The target is the ascorbate-specific PTS system EIIA component from Leptotrichiaceae.

Target sequence: MLKEIIREKNYAFYTSASSWEDALRKSCQALVDNKVVSDKYSEEVIECIKKYGPYIVIEPGIAMPHSTEQGENVYNTKISFTKFEEPVKFDDENEATLFFTLASKDKEVHIENIQKLMEVLLNDELKEELFKINNIEDLKKLSEKYDI

Starting minibinder sequence: QLKERLKKLSKKTKDEKELKQLIVEILREELEKLSDSDDDDDDNPIKYHKLAKIFLKTYKEVKEAMKKRKQ

Predicted structure:
Amino acid sequence: MLKEIIREKNYAFYTSASSWEDALRKSCQALVDNKVVSDKYSEEVIECIKKYGPYIVIEPGIAMPHSTEQGENVYNTKISFTKFEEPVKFDDENEATLFFTLASKDKEVHIENIQKLMEVLLNDELKEELFKINNIEDLKKLSEKYDI
Amino acid sequence: QLKERLKKLSKKTKDEKELKQLIVEILREELEKLSDSDDDDDDNPIKYHKLAKIFLKTYKEVKEAMKKRKQ
């Protein structure tokens, strides 16, 4: 998973976001730049959060942004990684610094991406180290250390 | 039910690496079931997030229980 994110440059690092909406736009930007999704994809995710609440926060500090609308805005199936040094708050109970954004066009590959993400999040040592990185060189070191 | 499958598995496995391998297989099966479902209810748009939350929480509980049994 991390090797693919690094190779394809589906990553970004920020100090902060001005709002959780801004964080979602920033979290989708690498996928926009790499023509995986349109520039409308983040707005779809934002609308889903407004409708269902911050469902994308799957564990303390970790979000998995994904639009559930079947989309002319999605061109490929990929996952991206975005890190904010300052916590992004959705409400009093939900915040995140690690954002794993999912774009889905192929269901089988999408399931594989979710499975790979869960494998990363099952590794407590890797997960704790992910919270500490602030740049692409740190991410590369973790990818090499864990061979993932 | 995912919780029951994971708890049964933890009783049969002795180490964390074996547990992780078997749990990933169970996760794959549950994800495939969600993908094959033709349910169009209001919960369908967030079904993967719900599974991920339950999976991560249950795995943490199972791993903690396994550590206590070794003490």

Nothing here has been measured: every structure and every effect on binding is a computed prediction.

Provided L27F is present, the binder's hold on the target is predicted to tighten. In the binder's second helix, L27 reaches only the target's M118, whereas phenylalanine also lies against I114 and Q115. The broader ring probably covers this largely nonpolar helical face more fully, although the binder's A52 loses touch with M118. This mutant becomes the parent sequence.

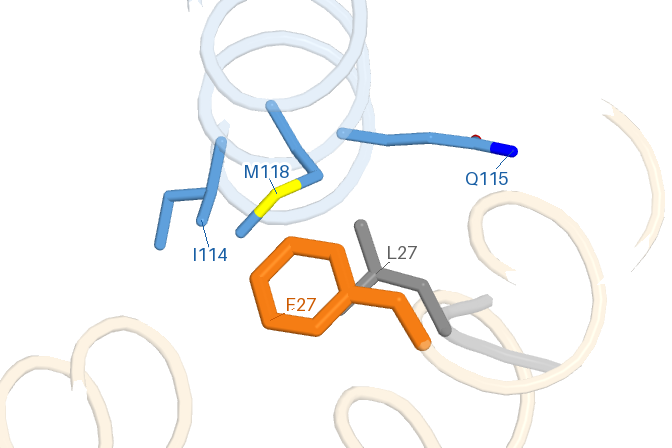
L27F beside the target's I114, Q115 and M118, with the old side chain in gray, the new one in orange and target residues in blue. Only one of the repeated predictions is pictured each time, with dashes for its possible hydrogen bonds; only those that persist from model to model count as bonds in the text.

Predicted binding after E16K is on par with that of the parent sequence. E16, also in the second helix, sits near the target's like-charged D124, and lysine turns that pairing into a salt bridge. Charge pairs exposed to water often yield little, which may be the case here. The parent keeps E16.

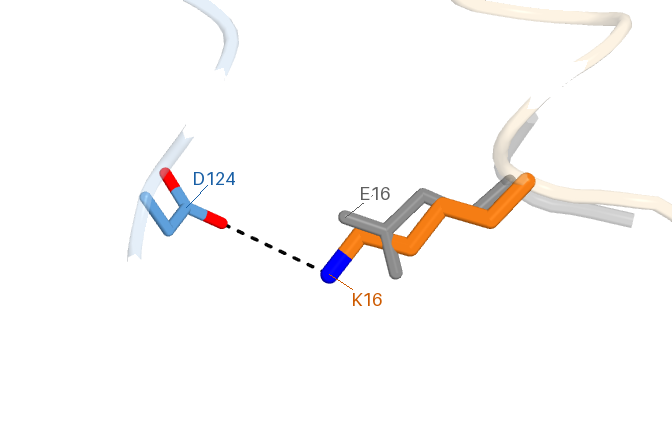
E16K with the target's D124.

The next mutant carries Y48F/F55Y, both in the binder's third helix, and the computed outcome is a decline. Residue 48 touches the target's I114 with or without its hydroxyl, while the new tyrosine at 55 only grazes the target's M118, where phenylalanine rested. A polar group may be unwelcome beside that methionine, but the two effects cannot be separated. Neither replacement is kept.

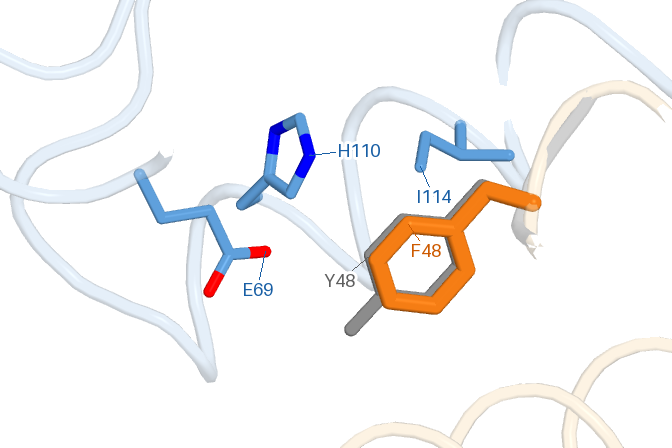
Y48F with the target's E69, H110 and I114.

Our model suggests that E32L has little effect on recognition of the target. The binder's E32, in the second helix, leans on the target's I111 and lies near the like-charged E108. Leucine keeps the first contact and removes the charge, so any repulsion was presumably mild. The parent is unchanged.

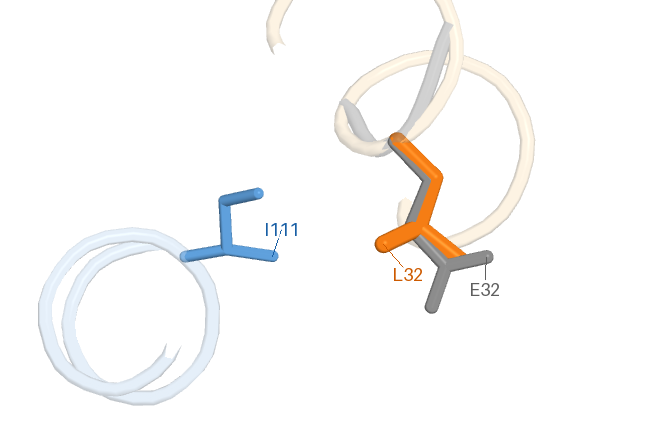
E32L with the target's I111.

Within the binder, Y59F leaves the predicted affinity about the same. Either ring at this third-helix position rests against the target's L122, which suggests the hydroxyl is dispensable. Elsewhere, the binder's S35 slips off the target's I111 at no evident cost. The tyrosine stays.

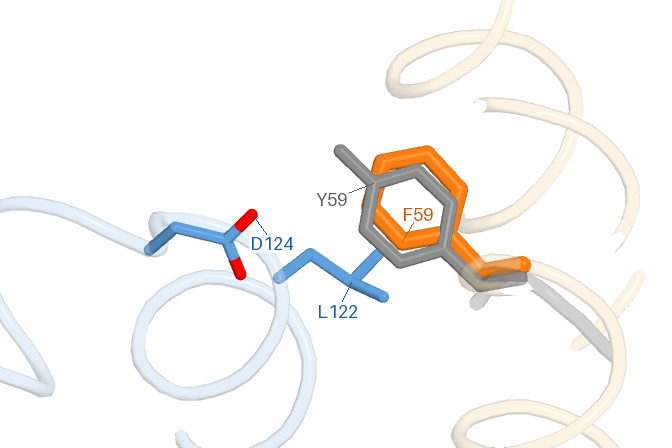
Y59F with the target's L122 and D124.

It would seem from the model that I23V/L56F leaves affinity lower. The shorter valine in the binder's second helix still meets the target's L122. In the third helix, phenylalanine keeps the contacts of L56 with the target's I58, E59, M118 and L121, and adds L122. These contacts do not explain the decline; the ring could be crowding its site, or the valine filling too little of its own. Both are dropped.

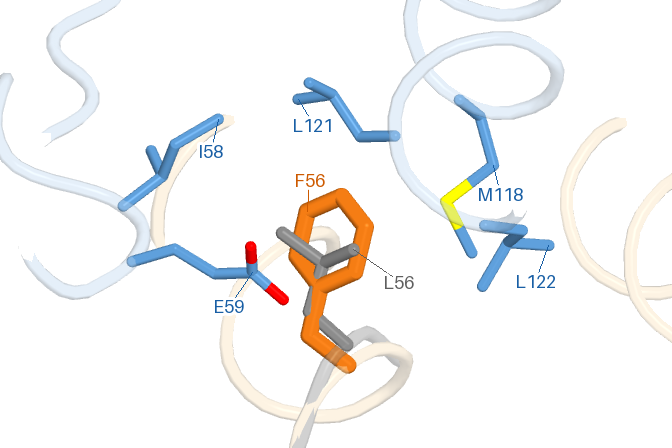
L56F among the target's I58, E59, M118, L121 and L122.

With F27V in place, the binder's grip is expected to loosen greatly. Valine retains the target's M118 but cannot reach I114 or Q115. The binder's F55 also loses M118, and new contacts from its A52 to the target's I58 and M118 do not compensate. Valine, leucine and phenylalanine together suggest that this position rewards hydrophobic bulk, and F27 remains.

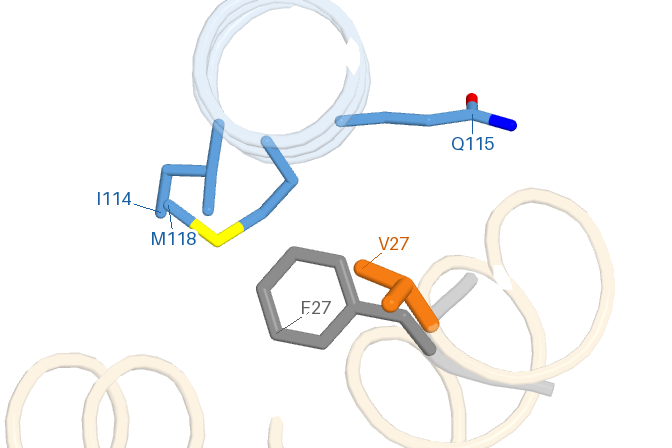
F27V with the target's I114, Q115 and M118.

Binding after R28L/I46K is predicted to be worse than that of the parent sequence. R28, in the binder's second helix, forms a salt bridge with the target's E108, lies along I111 and Q115, and hydrogen-bonds to Q115; leucine keeps only the packing against Q115. In the third helix, lysine still meets the target's Y55, but brings a charge to a previously nonpolar contact. The binder's Y48 gains a hydrogen bond to the target's E69, while its P45 and F55 lose the target's T68 and M118, respectively. Either replacement could be responsible, and neither is retained.

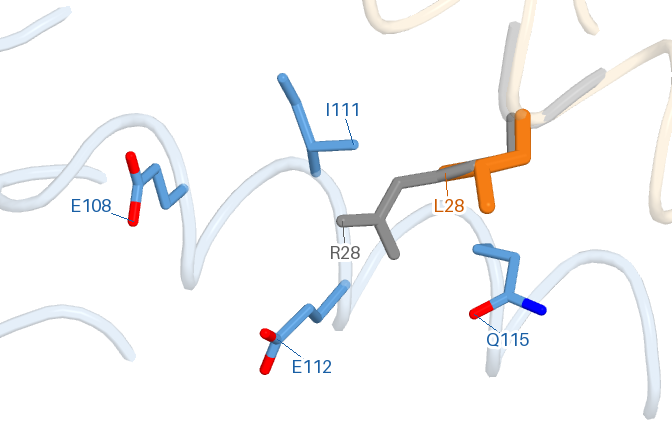
R28L with the target's E108, I111, E112 and Q115.

The binder next receives R28W/H49N, and the modelled outcome is an improvement. Tryptophan gives up the arginine's salt bridge and hydrogen bond but spreads over the target's I111, E112 and Q115, so coverage of this helix may matter more than charge. In the third helix, asparagine preserves the histidine's hydrogen bond to the backbone of the target's M64 and its packing with Y55 and M64, while releasing I58 and H66. Nearby, the binder's Y48 gains the target's H110 and I111, its V24 trades packing against Q115 for a backbone hydrogen bond, and its F55 loses M118. The credit cannot be divided, and both replacements enter the parent sequence.

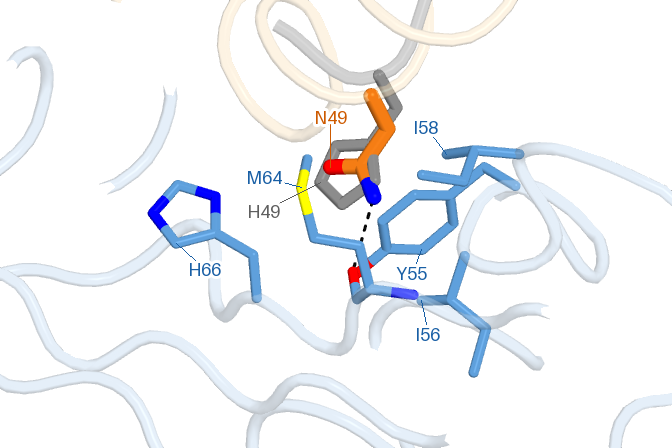
H49N with the target's Y55, I56, I58, M64 and H66.

The model suggests that Y59A severely hinders recognition of the target. Alanine scarcely reaches the target's L122, which the tyrosine covered. The binder's A52 and F55 pick up the target's M118, and F55 also L122, but its V24 loses its contacts with Q115 and E119. Since phenylalanine was tolerated at 59, the ring is probably what counts. Y59 stays.

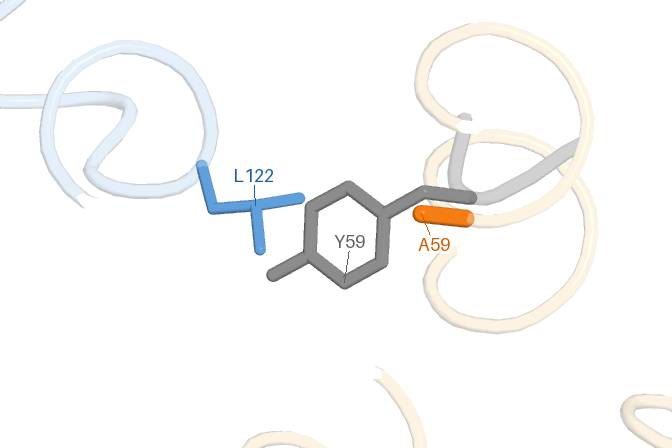
Y59A with the target's L122.

The D41G replacement does not appreciably alter the binder's computed affinity. Neither aspartate nor glycine makes a lasting target contact from this spot early in the third helix, which fits the neutral result. A new contact between the binder's P45 and the target's C48 brings no clear benefit, and the parent stands.

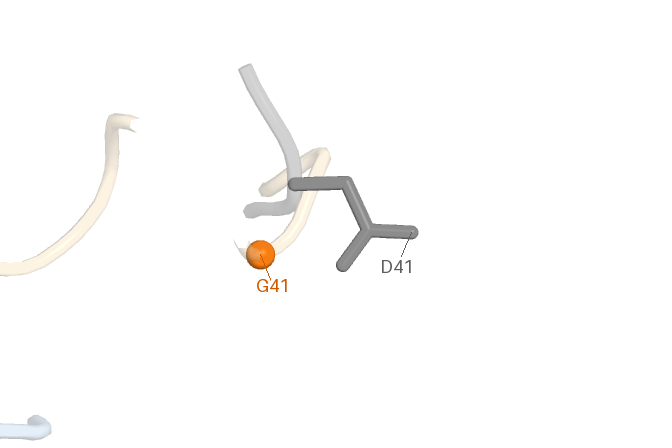
D41G, with no target residue close enough to be drawn.

Y48F/L56Y would seem to leave predicted affinity far lower. In the parent, the binder's Y48 fits among the target's H66, H110, I111 and I114, and its L56 among I58, E59, M118 and L121. The model cannot place this mutant reliably, so its contacts cannot be read. Both aromatics tried at 56 appear in poorer mutants, hinting at limited room, but so does Y48F each time, and neither position has been changed alone. The pair is discarded.

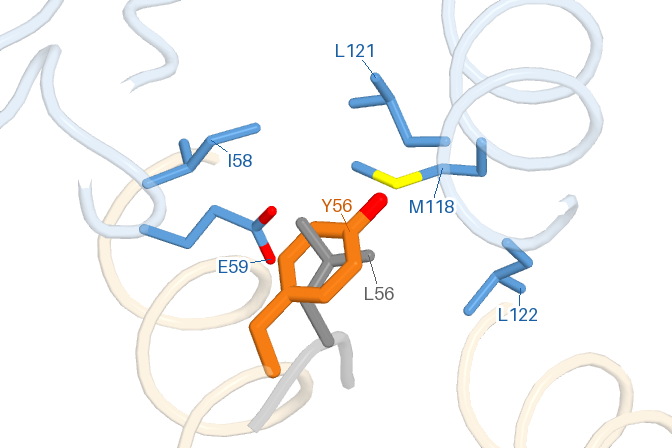
L56Y with the target's I58, E59, M118, L121 and L122.

Provided N44K/P45A is present, the modelled hold on the target tightens. Near the start of the binder's third helix, P45 rests against the target's T68, which N44 only brushes. Alanine instead makes a backbone hydrogen bond to the target's H66, and the binder's N49 regains the target's I58. Removing proline frees a backbone amide and may let the helix settle against this loop. The lysine lands near the target's like-charged K107, which offers no obvious advantage, though neither replacement is tested alone. Both join the parent sequence.

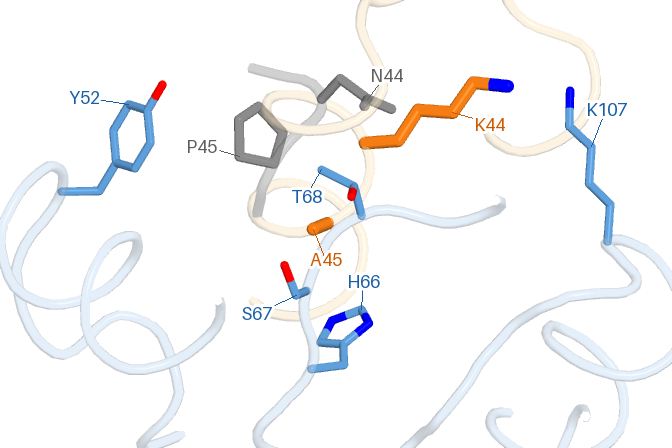
N44K/P45A with the target's Y52, H66, S67, T68 and K107.

Expected binding after D41G/D42E matches that of the parent sequence. The binder's D41 now touches the target's T68 and sits near the like-charged E69; glycine sheds the charge and most of the contact. At 42, aspartate only skims the target's Y52 and T68, whereas the longer glutamate packs against both, hydrogen-bonds to Y52 and forms a salt bridge with K51. These additions may be too exposed to matter, or may be offset by the glycine. Neither replacement is adopted.

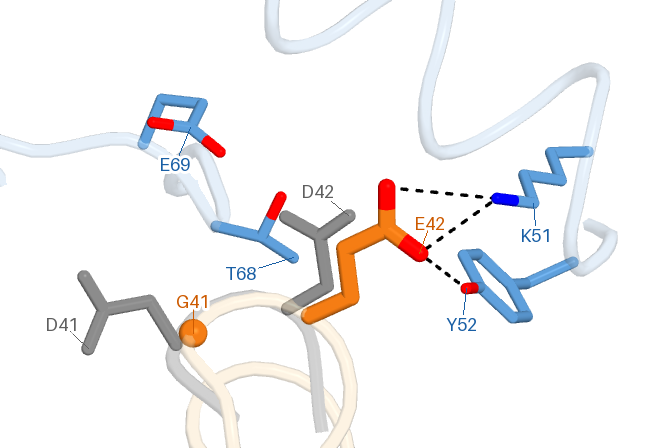
D41G/D42E with the target's K51, Y52, T68 and E69.

The binder is given E32I/K63R, and the predicted outcome is essentially no change. Residue 32 is hardly in contact with the target's I111 as either glutamate or isoleucine. Farther along the binder, in the third helix, arginine simply takes over the lysine's salt bridge to the target's D124. With the contacts much as before, the parent is retained.

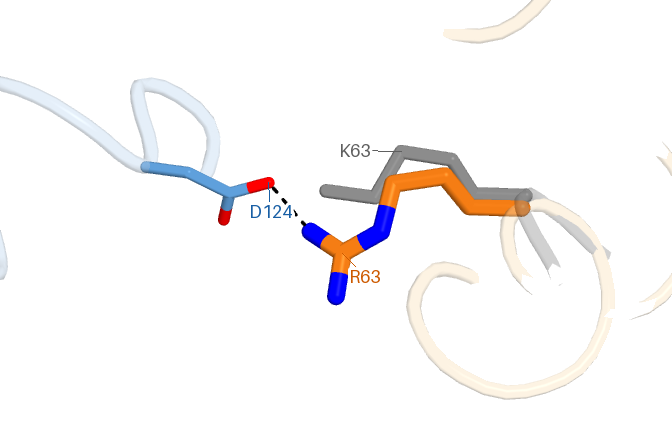
K63R with the target's D124.

Our model suggests that N49Y/F55L greatly impairs recognition. The parent's N49 nestles against the target's Y55, I58 and M64, hydrogen-bonding to H66 and the M64 backbone, while the binder's F55 only just reaches the target's M118. No trustworthy binding mode emerges for the mutant. Tyrosine may be too large for a site that accepts histidine and asparagine, although the leucine could also disturb the binder's own packing. Both replacements are rejected.

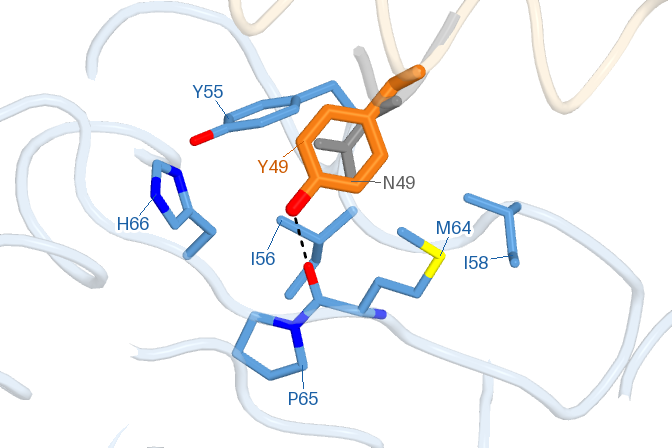
N49Y with the target's Y55, I56, I58, M64, P65 and H66.

The best design overall carries L27F/R28W/N44K/P45A/H49N. It has a confidently modelled interface and is predicted to bind far better than the starting design.

Final sequence: QLKERLKKLSKKTKDEKELKQLIVEIFWEELEKLSDSDDDDDDKAIKYNKLAKIFLKTYKEVKEAMKKRKQ

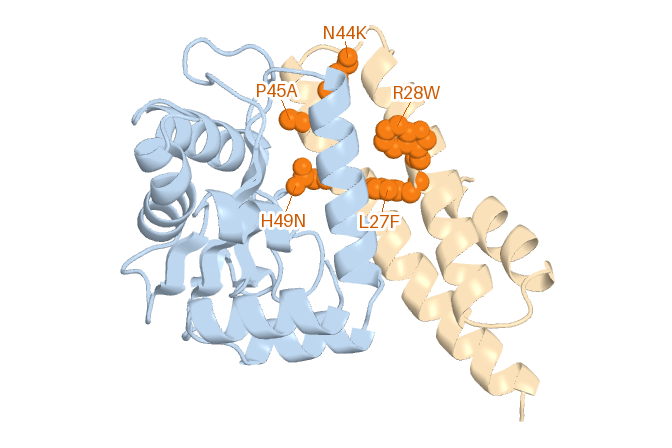
The final complex, with the target in pale blue, the binder in pale orange and side chains that differ from the start as orange spheres.

The predictions favor a binder that covers the target's helical face from I111 to L122 with large hydrophobic side chains. The clearest cases are phenylalanine at binder position 27, over the target's I114, Q115 and M118, and an aromatic ring at 59, over L122; shrinking either is very costly in the model. Tryptophan at 28 appears to extend that coverage, and the binder's Y48 and L56 are best left alone, bridging the helical face and the neighboring loops.

Against the target's loop around M64 and H66, the predictions favor a compact hydrogen-bonding residue at binder position 49 and alanine over proline at 45, though these preferences, like the tryptophan, come from paired replacements. With the same caveat, they argue against aromatics at 56, tyrosine at 49, and the pairing of leucine at 28 with lysine at 46. Adjusting peripheral charges at binder positions 16, 32, 41, 42 and 63 brings no clear predicted gain, even where a new salt bridge forms.